# Mutations in a minibinder against a bacterial peptidyl-prolyl cis-trans isomerase

A site that mixes aromatic and aliphatic side chains with hydroxyls, carboxylates and exposed loop backbone poses a chemical problem. Covering its nonpolar surface is favorable, but any polar group covered along the way loses its water and needs another partner. The target here, a bacterial peptidyl-prolyl cis-trans isomerase, presents such a site to a helical minibinder of 86 residues.

Target sequence: MVIVLIGLTAINENLSKKSETGHKHEEDQPAQAAEQPKDINRVPKKIDGKTVKLPSGLEYVDVNAGKGEKPKSGDIVVVHYTGWLTDGTQFDSSVGKDAFKFALGRGEVIKGWDEGLASMKVGGKRNLFIPAKLGYGAEGSGPIPPNAPLVFEVELLGIESSK

Starting binder sequence: DEELERRMKRAAFAFMMGFNSVELLARNSDDPEAVVEKAIRQVRRMLGRLLEKARSPEEAEKVVELEQEMIRQLRELLRRVEEAAQ

Computed backbone of the complex, before any changes:
């Protein structure tokens, strides 16, 4: 099952050993999800005249259109991504780590990814602006709150053969 | 049924998306165990909602197995974070 593989592969390369100087912490921090420092300026923005709006409510901007092959439904695609909440919180990134692989168009990822990557070409980089209904909806998931719109930057690195 | 399977795959995707955040928070916390226990509670909530949608003992078993695996990985994460702090 993809789930076990995802969990097993995510773990090992951050075991770098570093000495740390001591520091003090306040326990009075609220119990909210402790996220990366917020930087709203790092969140990709929609661009008038460049943002493509789809009937589903998905919007995207091509940072780089790519010149390679366009994936087909069912292809295993290889990507790097970074994900943000609209308040500037970065909740995940594969950049600097192993690339992420999944079967496109098979419901293995959120609907906004299956739709948003379908028209990309290898070598392309795309900013996706995903309404909550195409993400995690009213339920949210982990660090992603209920009804959260999502912003992703996704780079399509390659296509492994679909058999 | 394919609908529960799709929901389980999406839950796994969400877990993967949050796992790096949990690791980073735990490494920077004076109390990594509290960080990981909060993540475990979130996993139990998410998978508990899926379990309510299970329509057969076989489907329920798959959801429970997924939950146990996610929790196992979070506990392994905690062990690595605590070992690195030694």
């Amino acid at each position: 099952m993809v789930i076990v593989l995802i969990g097993l592969t995510a773990i090992n390369e951050n075991l770098s050993k570093k000495s740390e100087t001591g520091h003090k912490h306040e326990e009075d921090q609220p119990a909210q999800a402790a996220e990366q420092p917020k930087d709203i300026n790092r969140v990709p923005k929609k661009i008038d005249g460049k943002t493509v709006k789809l009937p589903s409510g998905l919007e995207y901007v091509d940072v780089n259109a790519g010149k390679g092959e366009k994936p087909k439904s069912g292809d295993i695609v290889v990507v790097h991504y970074t994900g943000w909440l609209t308040d500037g919180t970065q909740f995940d990134s594969s950049v600097g780590k192993d690339a992420f692989k999944f079967a496109l168009g098979r419901g293995e990822v959120i609907k906004g990814w299956d739709e948003g990557l379908a028209s990309m070409k290898v070598g392309g980089k795309r900013n996706l602006f995903i309404p909550a209904k195409l993400g995690y909806g009213a339920e949210g998931s982990g660090p992603i709150p209920p009804n959260a719109p999502l912003v992703f930057e996704v780079e399509l690195l390659g296509i492994e053969s679909s058999k | 049924d394919e609908e529960l399977e799709r929901r389980m795959k999406r839950a796994a995707f969400a877990f993967m998306m949050g796992f790096n955040s949990v690791e980073l928070l735990a490494r920077n916390s004076d109390d990594p165990e509290a960080v990981v226990e909060k993540a475990i509670r979130q996993v139990r909530r998410m998978l508990g909602r899926l379990l309510e949608k299970a329509r057969s003992p076989e489907e329920a078993e798959k959801v429970v197995e997924l939950e146990q695996e996610m929790i196992r990985q979070l506990r392994e994460l905690l062990r690595r974070v605590e070992e690195a702090a030694q």

All structures and binding outcomes below are computational predictions, not measurements. Mutations always refer to the binder, and each variant is made from, and compared with, the best design so far. At first this is the starting design, which cannot be placed on the target with confidence.

## p.Arg49Asn

Arg49, in binder helix 2, has no assignable contacts and becomes a shorter, neutral asparagine. Predicted affinity is about the same, and the mutation is not kept. Asn49 finds no consistent partner on the target.

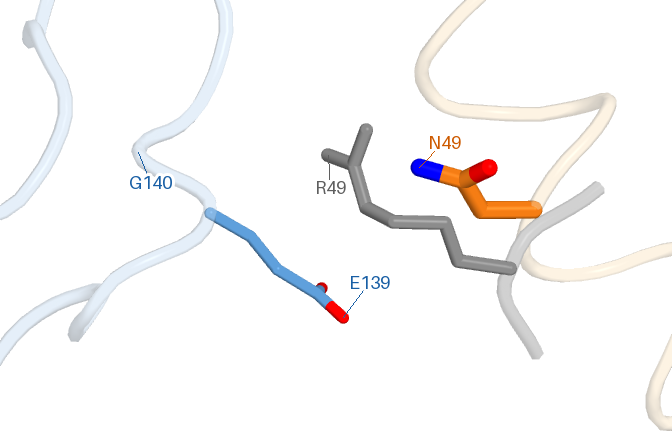
The p.Arg49Asn site, with the old side chain in gray, the new one in orange, and target residues Glu139 and Gly140 in blue. Only one of the repeated predictions is pictured each time, with dashes for its possible hydrogen bonds; the description keeps to bonds found in a majority of the models.

## p.Glu76Ser

Serine replaces Glu76 in binder helix 3, removing a negative charge whose partners, if any, are unknown. The variant is predicted to bind about as well as the start, so glutamate stays. Ser76 makes no lasting contact with the target.

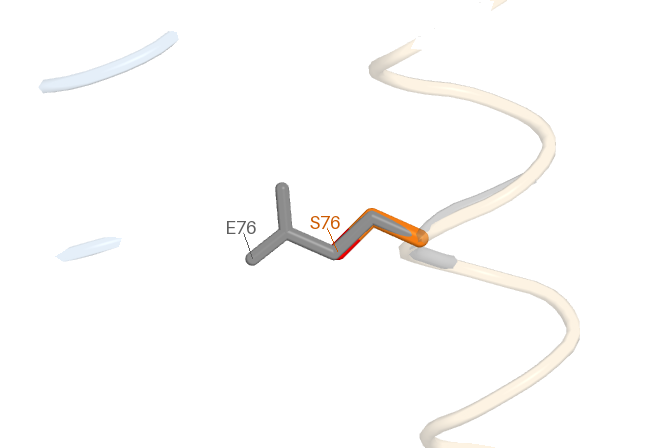
The p.Glu76Ser site, with the old binder overlaid on the new pose and no target residue near enough to draw.

## p.Met17Val, p.Asn20Asp and p.Asp30Glu

This variant shortens Met17 and acidifies Asn20 in binder helix 1, and lengthens Asp30 in a binder loop. None of the three has defined contacts beforehand. Predicted affinity falls, and all are discarded. The placement remains uncertain, so neither a contact nor a single mutation can be blamed.

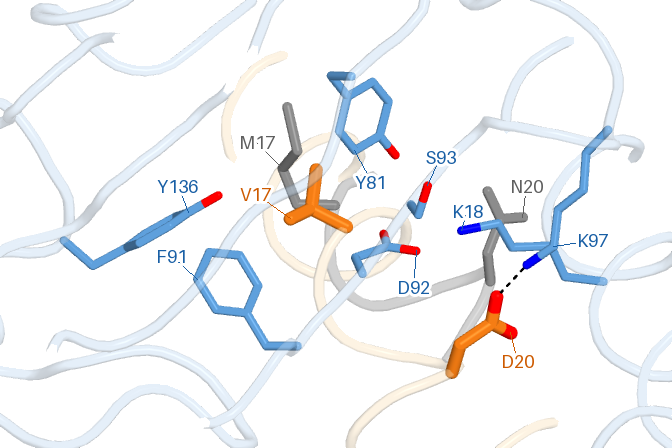
The p.Met17Val and p.Asn20Asp sites, with target residues including Tyr81, Phe91, Asp92 and Tyr136.

## p.Asp30Leu

The binder's loop residue Asp30, with no known partner, changes alone to hydrophobic leucine. The prediction hardly moves, and the starting design is retained. There is still no reliable binding arrangement to interpret.

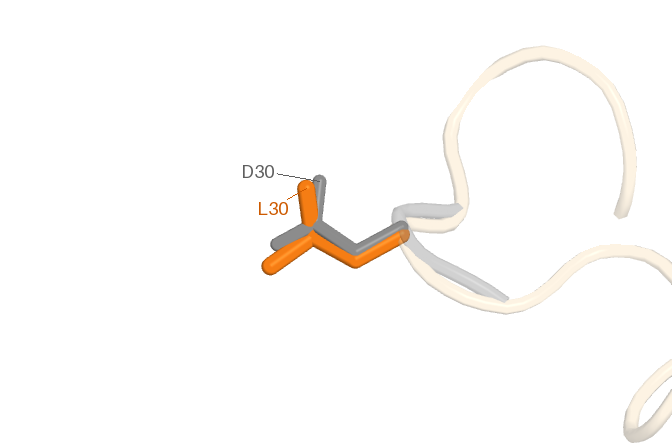
The p.Asp30Leu site, with the old binder superimposed on the new pose and no target residue within drawing range.

## p.Asn20Arg

Binder Asn20, whose contacts are undefined, becomes a long, positively charged arginine. This is expected to hurt, and asparagine stays. The complex is too uncertain to supply a structural reason.

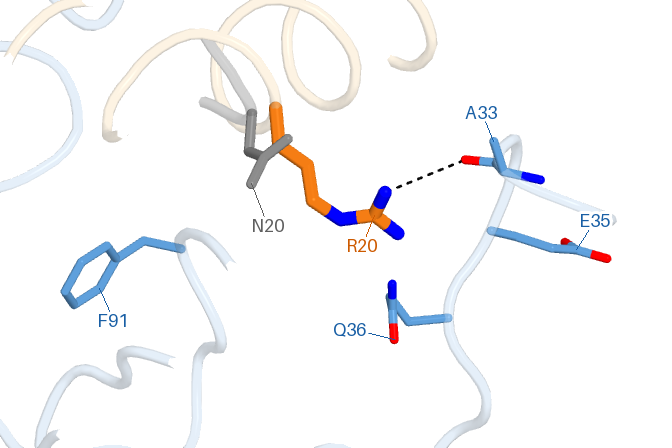
The p.Asn20Arg site, with the old binder overlaid on the new pose near target Ala33, Glu35, Gln36 and Phe91.

## p.Ala14Asp

Ala14 in binder helix 1, also without assignable contacts, gains a carboxylate by becoming aspartate. Predicted affinity rises sharply, making this the best design so far.

Asp14 lies against target Tyr136 and forms a hydrogen bond with it, and the binder now has a defined position with helix 1 across the site. A carboxylate is a good acceptor for a tyrosine hydroxyl. Because such a bond is directional, it plausibly fixes the register of the helix in a way that a methyl group cannot.

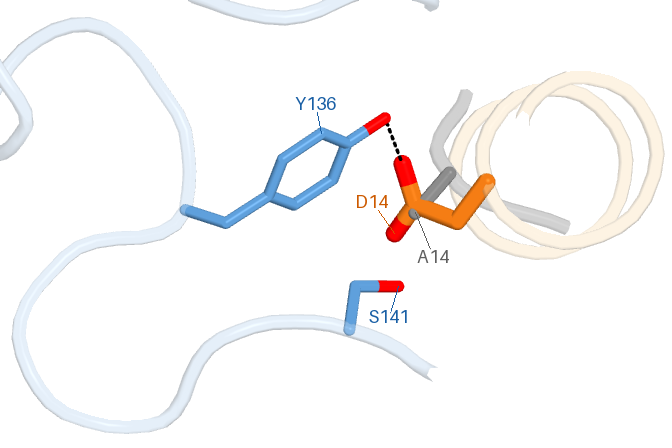
The p.Ala14Asp site, with target Tyr136 and Ser141.

## p.Phe13Leu

Leucine replaces Phe13 of binder helix 1, whose ring sits among target Phe100, Val109, Ile110 and Trp113. The variant is expected to be a much weaker binder and is dropped.

With Leu13, the binder can no longer be placed reliably. Leucine is hydrophobic but smaller and not flat, which suggests that this pocket needs the volume and shape of an aromatic ring.

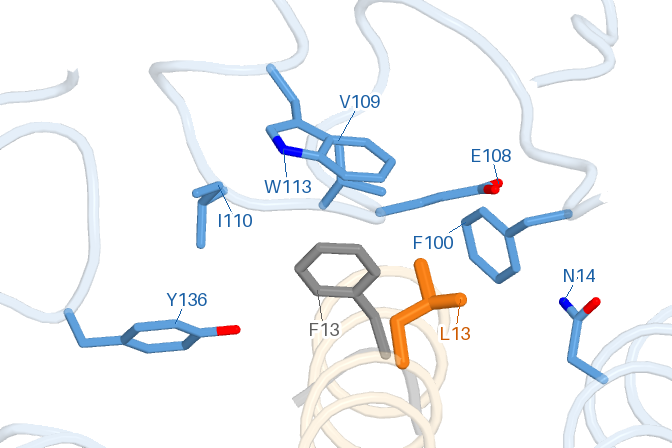
The p.Phe13Leu variant overlaid on the earlier pose, with target residues including Phe100, Val109, Ile110 and Trp113.

## p.Ser21Asn, p.Glu76Leu and p.Arg80Ile

Ser21 in binder helix 1, which hydrogen-bonds to the backbone of target Phe91 and touches target Pro143, becomes asparagine. Glu76 and Arg80 in binder helix 3, neither with a regular partner, become leucine and isoleucine. The modelled interface deteriorates, and the set is rejected.

Asn21 keeps the proline contact but lacks the hydrogen bond. Leu76 reaches target Leu15, and Ile80 meets target Leu15 and Ser19. The binder shifts, and its Arg6 loses a hydrogen bond to the backbone of target Gly107. The added packing may not repay the lost bonds, although the mutations' effects cannot be separated.

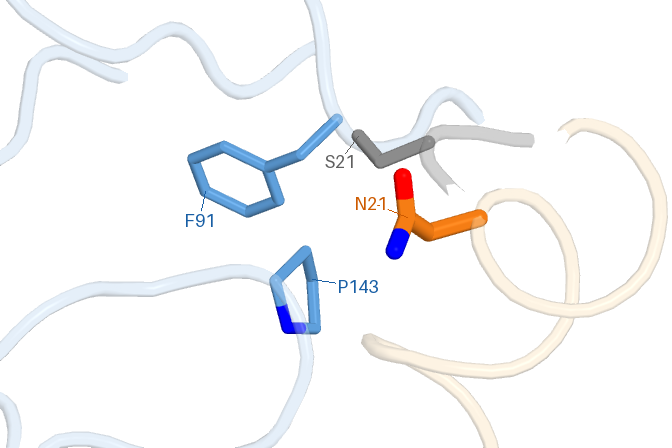
The p.Ser21Asn site, with target Phe91 and Pro143.

## p.Asp14Glu

Binder Asp14, the hydrogen-bond partner of target Tyr136, is lengthened by one methylene. Predicted affinity falls steeply, so aspartate stays.

The Glu14 variant has no dependable position on the target. Since the charge is unchanged, geometry is the likely cause: alanine offers no acceptor, and glutamate probably holds its acceptor at an unsuitable distance or angle.

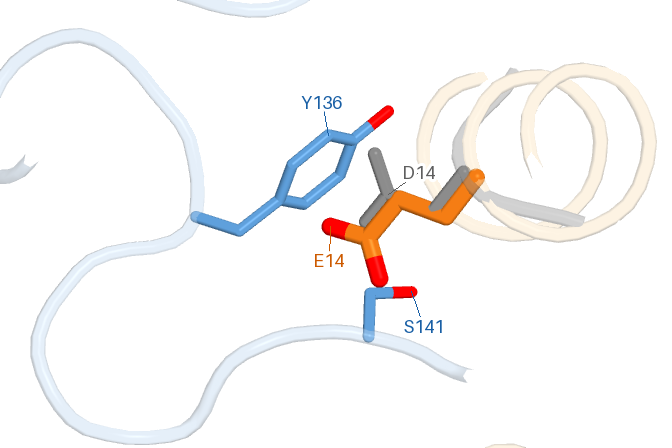
The p.Asp14Glu site, with target Tyr136 and Ser141.

## p.Arg27Lys

Arg27 in binder helix 1 makes no persistent target contact and is exchanged for lysine. Predicted binding is essentially unchanged, and the mutation is left out. The binder moves, but Lys27 is likewise unengaged, consistent with a conservative change outside the interface.

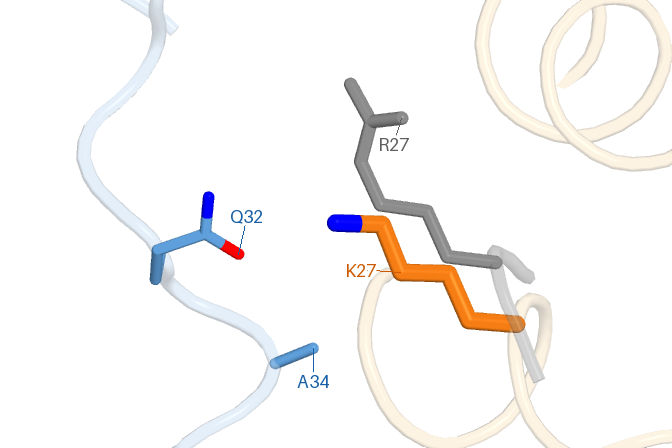
The p.Arg27Lys site, with target Gln32 and Ala34.

## p.Met16Lys

Met16 in binder helix 1 rests against target Phe100 and becomes lysine, another flexible chain but with a charged tip. The change is expected neither to help nor to hurt appreciably and is not adopted.

Lys16 keeps that contact and also touches and hydrogen-bonds to target Tyr81. As the binder shifts, its Val22 meets target Pro143, and its Arg6 leaves target Gly107 to bond with the backbone of target Arg106. The gains may be offset by the cost of taking water from the lysine's charge.

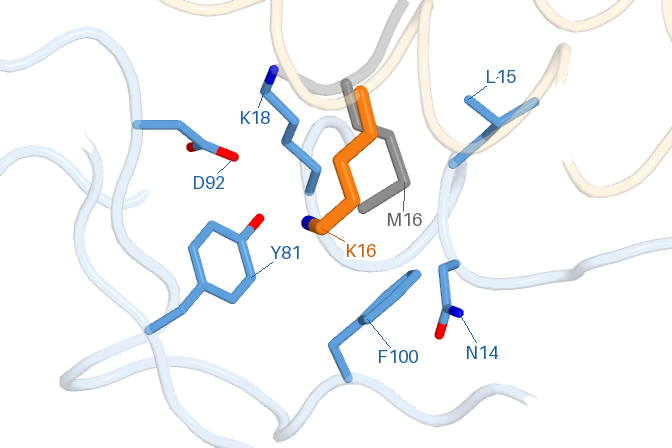
The p.Met16Lys site, with target residues including Tyr81, Asp92 and Phe100.

## p.Met8Leu

Leucine replaces Met8, a residue of binder helix 1 with no stable target partner. Predicted affinity holds roughly level, and methionine is retained. Leu8 also stays out of the interface. The binder moves and its Arg6 loses the backbone bond to target Gly107, suggesting that this bond is not decisive alone.

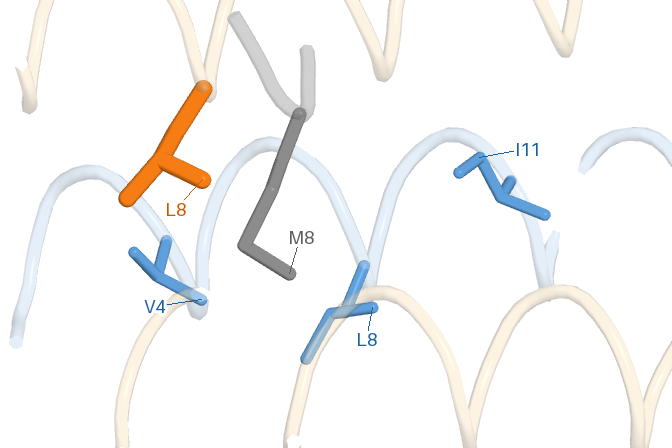
The p.Met8Leu site, with target Val4, Leu8 and Ile11.

## p.Met16Arg, p.Phe19Tyr and p.Gln42Asp

In binder helix 1, Met16, which contacts target Phe100, becomes arginine, and the unengaged Phe19 becomes tyrosine. In helix 2, Gln42, which grazes target Gly142, becomes aspartate. The variant is predicted to bind better, and all three mutations enter the best design so far.

Arg16 stays against target Phe100 and adds a hydrogen bond to target Tyr81. Tyr19 has no regular partner, and Asp42 remains in marginal contact with the glycine. The binder repositions, bringing its Val22 onto target Pro143. Arginine's broad, flat tip may suit these aromatic surroundings, but lysine makes similar contacts without benefit, and no variant isolates the source of the gain.

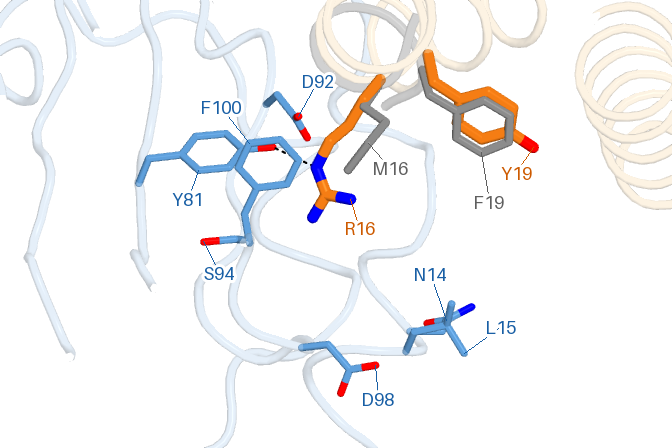
The p.Met16Arg and p.Phe19Tyr sites, with target residues including Tyr81, Asp92, Asp98 and Phe100.

## p.Arg10Asn

Asparagine replaces Arg10 of binder helix 1, which lies along target Glu108, Val109 and Ile110 and hydrogen-bonds to the backbone of that valine. The modelled interface deteriorates severely, and arginine stays.

The Asn10 variant cannot be positioned with confidence. Asparagine can donate hydrogen bonds too, but it is probably too short to cover this loop and reach its backbone.

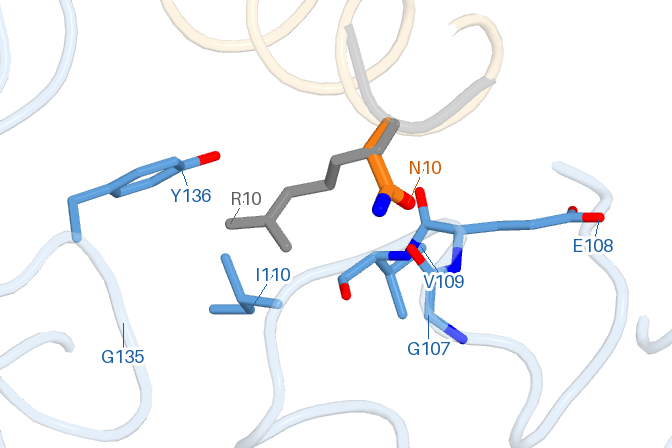
The p.Arg10Asn variant overlaid on the earlier pose, with target residues including Glu108, Val109 and Ile110.

## p.Leu25Gln

Leu25 in binder helix 1 only brushes target Pro143 and changes to polar glutamine. Expected binding strength is much the same, so the mutation is not carried forward. The binder shifts, yet Gln25 touches the proline just as lightly, suggesting a rim position where polarity matters little.

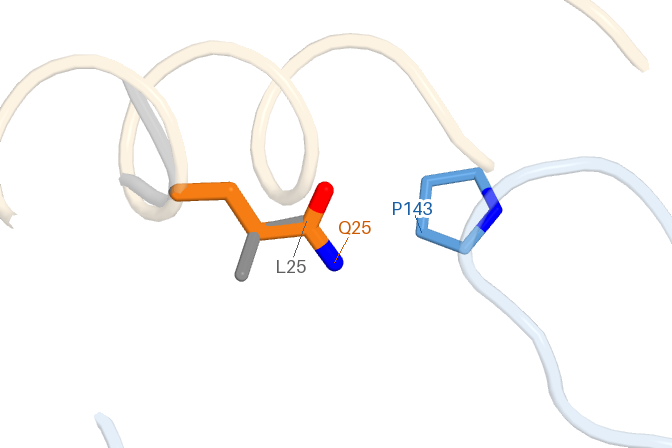
The p.Leu25Gln site, with the old binder overlaid on the new pose beside target Pro143.

## p.Ser21Leu

Binder Ser21 becomes leucine. In the best design so far, the serine touches target Pro143 but no longer bonds to the backbone of target Phe91. Predicted affinity rises, and the mutation is kept.

With an adjustment of the binder's position, Leu21 nestles against target Phe91, Pro143 and Ile144. A branched hydrocarbon probably covers this nonpolar patch better than a small hydroxyl group that has no target partner.

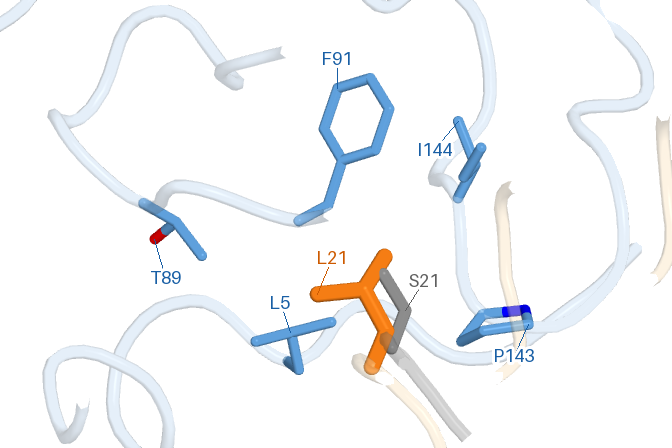
The p.Ser21Leu site, with target residues including Phe91, Pro143 and Ile144.

## p.Arg16His, p.Asn20Leu and p.Leu25Phe

Three residues of binder helix 1 change together. Arg16, bonded to target Tyr81 and touching target Phe100, becomes histidine. Asn20, hydrogen-bonded to target Asp92, becomes leucine, and Leu25, at the edge of target Pro143, becomes phenylalanine. The result is expected to be a weaker binder and is set aside.

In the shifted complex, His16 hydrogen-bonds to target Tyr81 and Asp92 and leans on that aspartate instead of target Phe100. Leu20 contacts target Phe91 and loses the hydrogen bond, while Phe25 settles onto target Pro143. Losing the arginine's packing or the asparagine's bond could outweigh these additions, but the individual effects are unresolved.

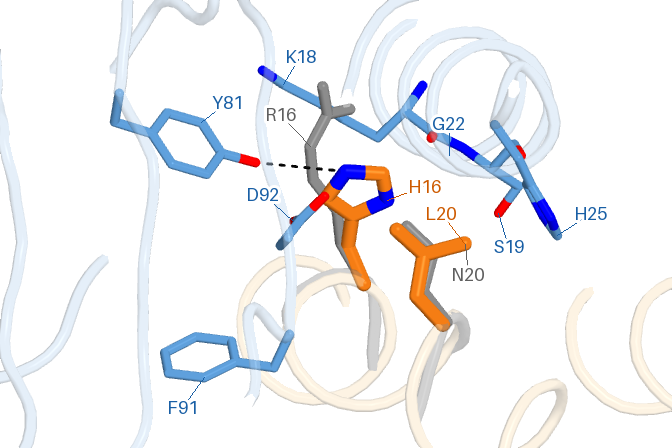
The p.Arg16His and p.Asn20Leu sites, with the old binder overlaid on the new pose and target residues including Tyr81, Phe91 and Asp92.

## The resulting design

The best design overall carries p.Ala14Asp, p.Met16Arg, p.Phe19Tyr, p.Ser21Leu and p.Gln42Asp. It is predicted to bind far better than the start, and its interface is modelled with confidence.

Final binder sequence: DEELERRMKRAAFDFRMGYNLVELLARNSDDPEAVVEKAIRDVRRMLGRLLEKARSPEEAEKVVELEQEMIRQLRELLRRVEEAAQ

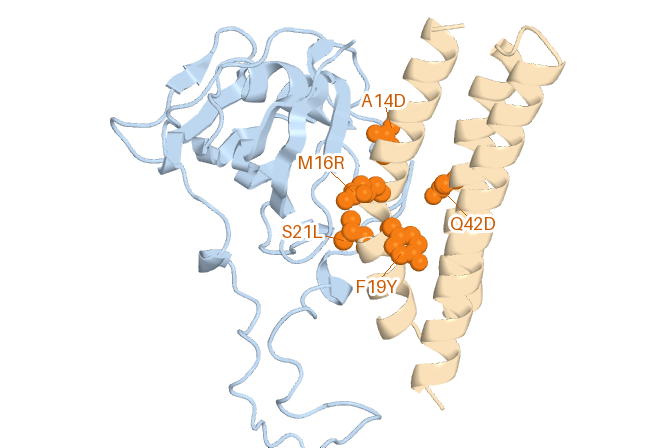
The whole final complex, with the target in pale blue, the binder in pale orange and side chains that differ from the start as orange spheres.

## What the predictions favor

The predictions favor an interface carried by binder helix 1, with three especially sensitive positions. Position 10 calls for a long donor, arginine, that spans target Glu108 to Ile110 and bonds to the backbone there. Position 13 calls for an aromatic ring among target Phe100, Val109, Ile110 and Trp113. Position 14 calls for the short carboxylate of aspartate facing target Tyr136.

Around these, the favored design matches nonpolar surface with nonpolar side chains: binder Met17 meets target Tyr81, Phe91 and Phe152, binder Leu21 covers target Phe91, Pro143 and Ile144, and binder Val22 joins it on the proline. Polar groups find partners too, with binder Arg16 bonding to target Tyr81, binder Asn20 to target Asp92 and binder Arg6 to the backbone of target Gly107, while binder Lys9 forms a salt bridge with target Glu108. Of these supporting residues, only Leu21 is shown to bring a predicted gain on its own.

The predictions argue against asparagine at binder position 10, leucine at 13 and glutamate at 14, although the last two look conservative. Every variant that replaces binder Asn20 also fares worse, though only arginine is tried alone, and that before the binder has a defined position. Single changes at peripheral binder positions 8, 25 and 27 make little difference, and extra contacts do not guarantee stronger predicted binding, particularly when existing ones are given up for them.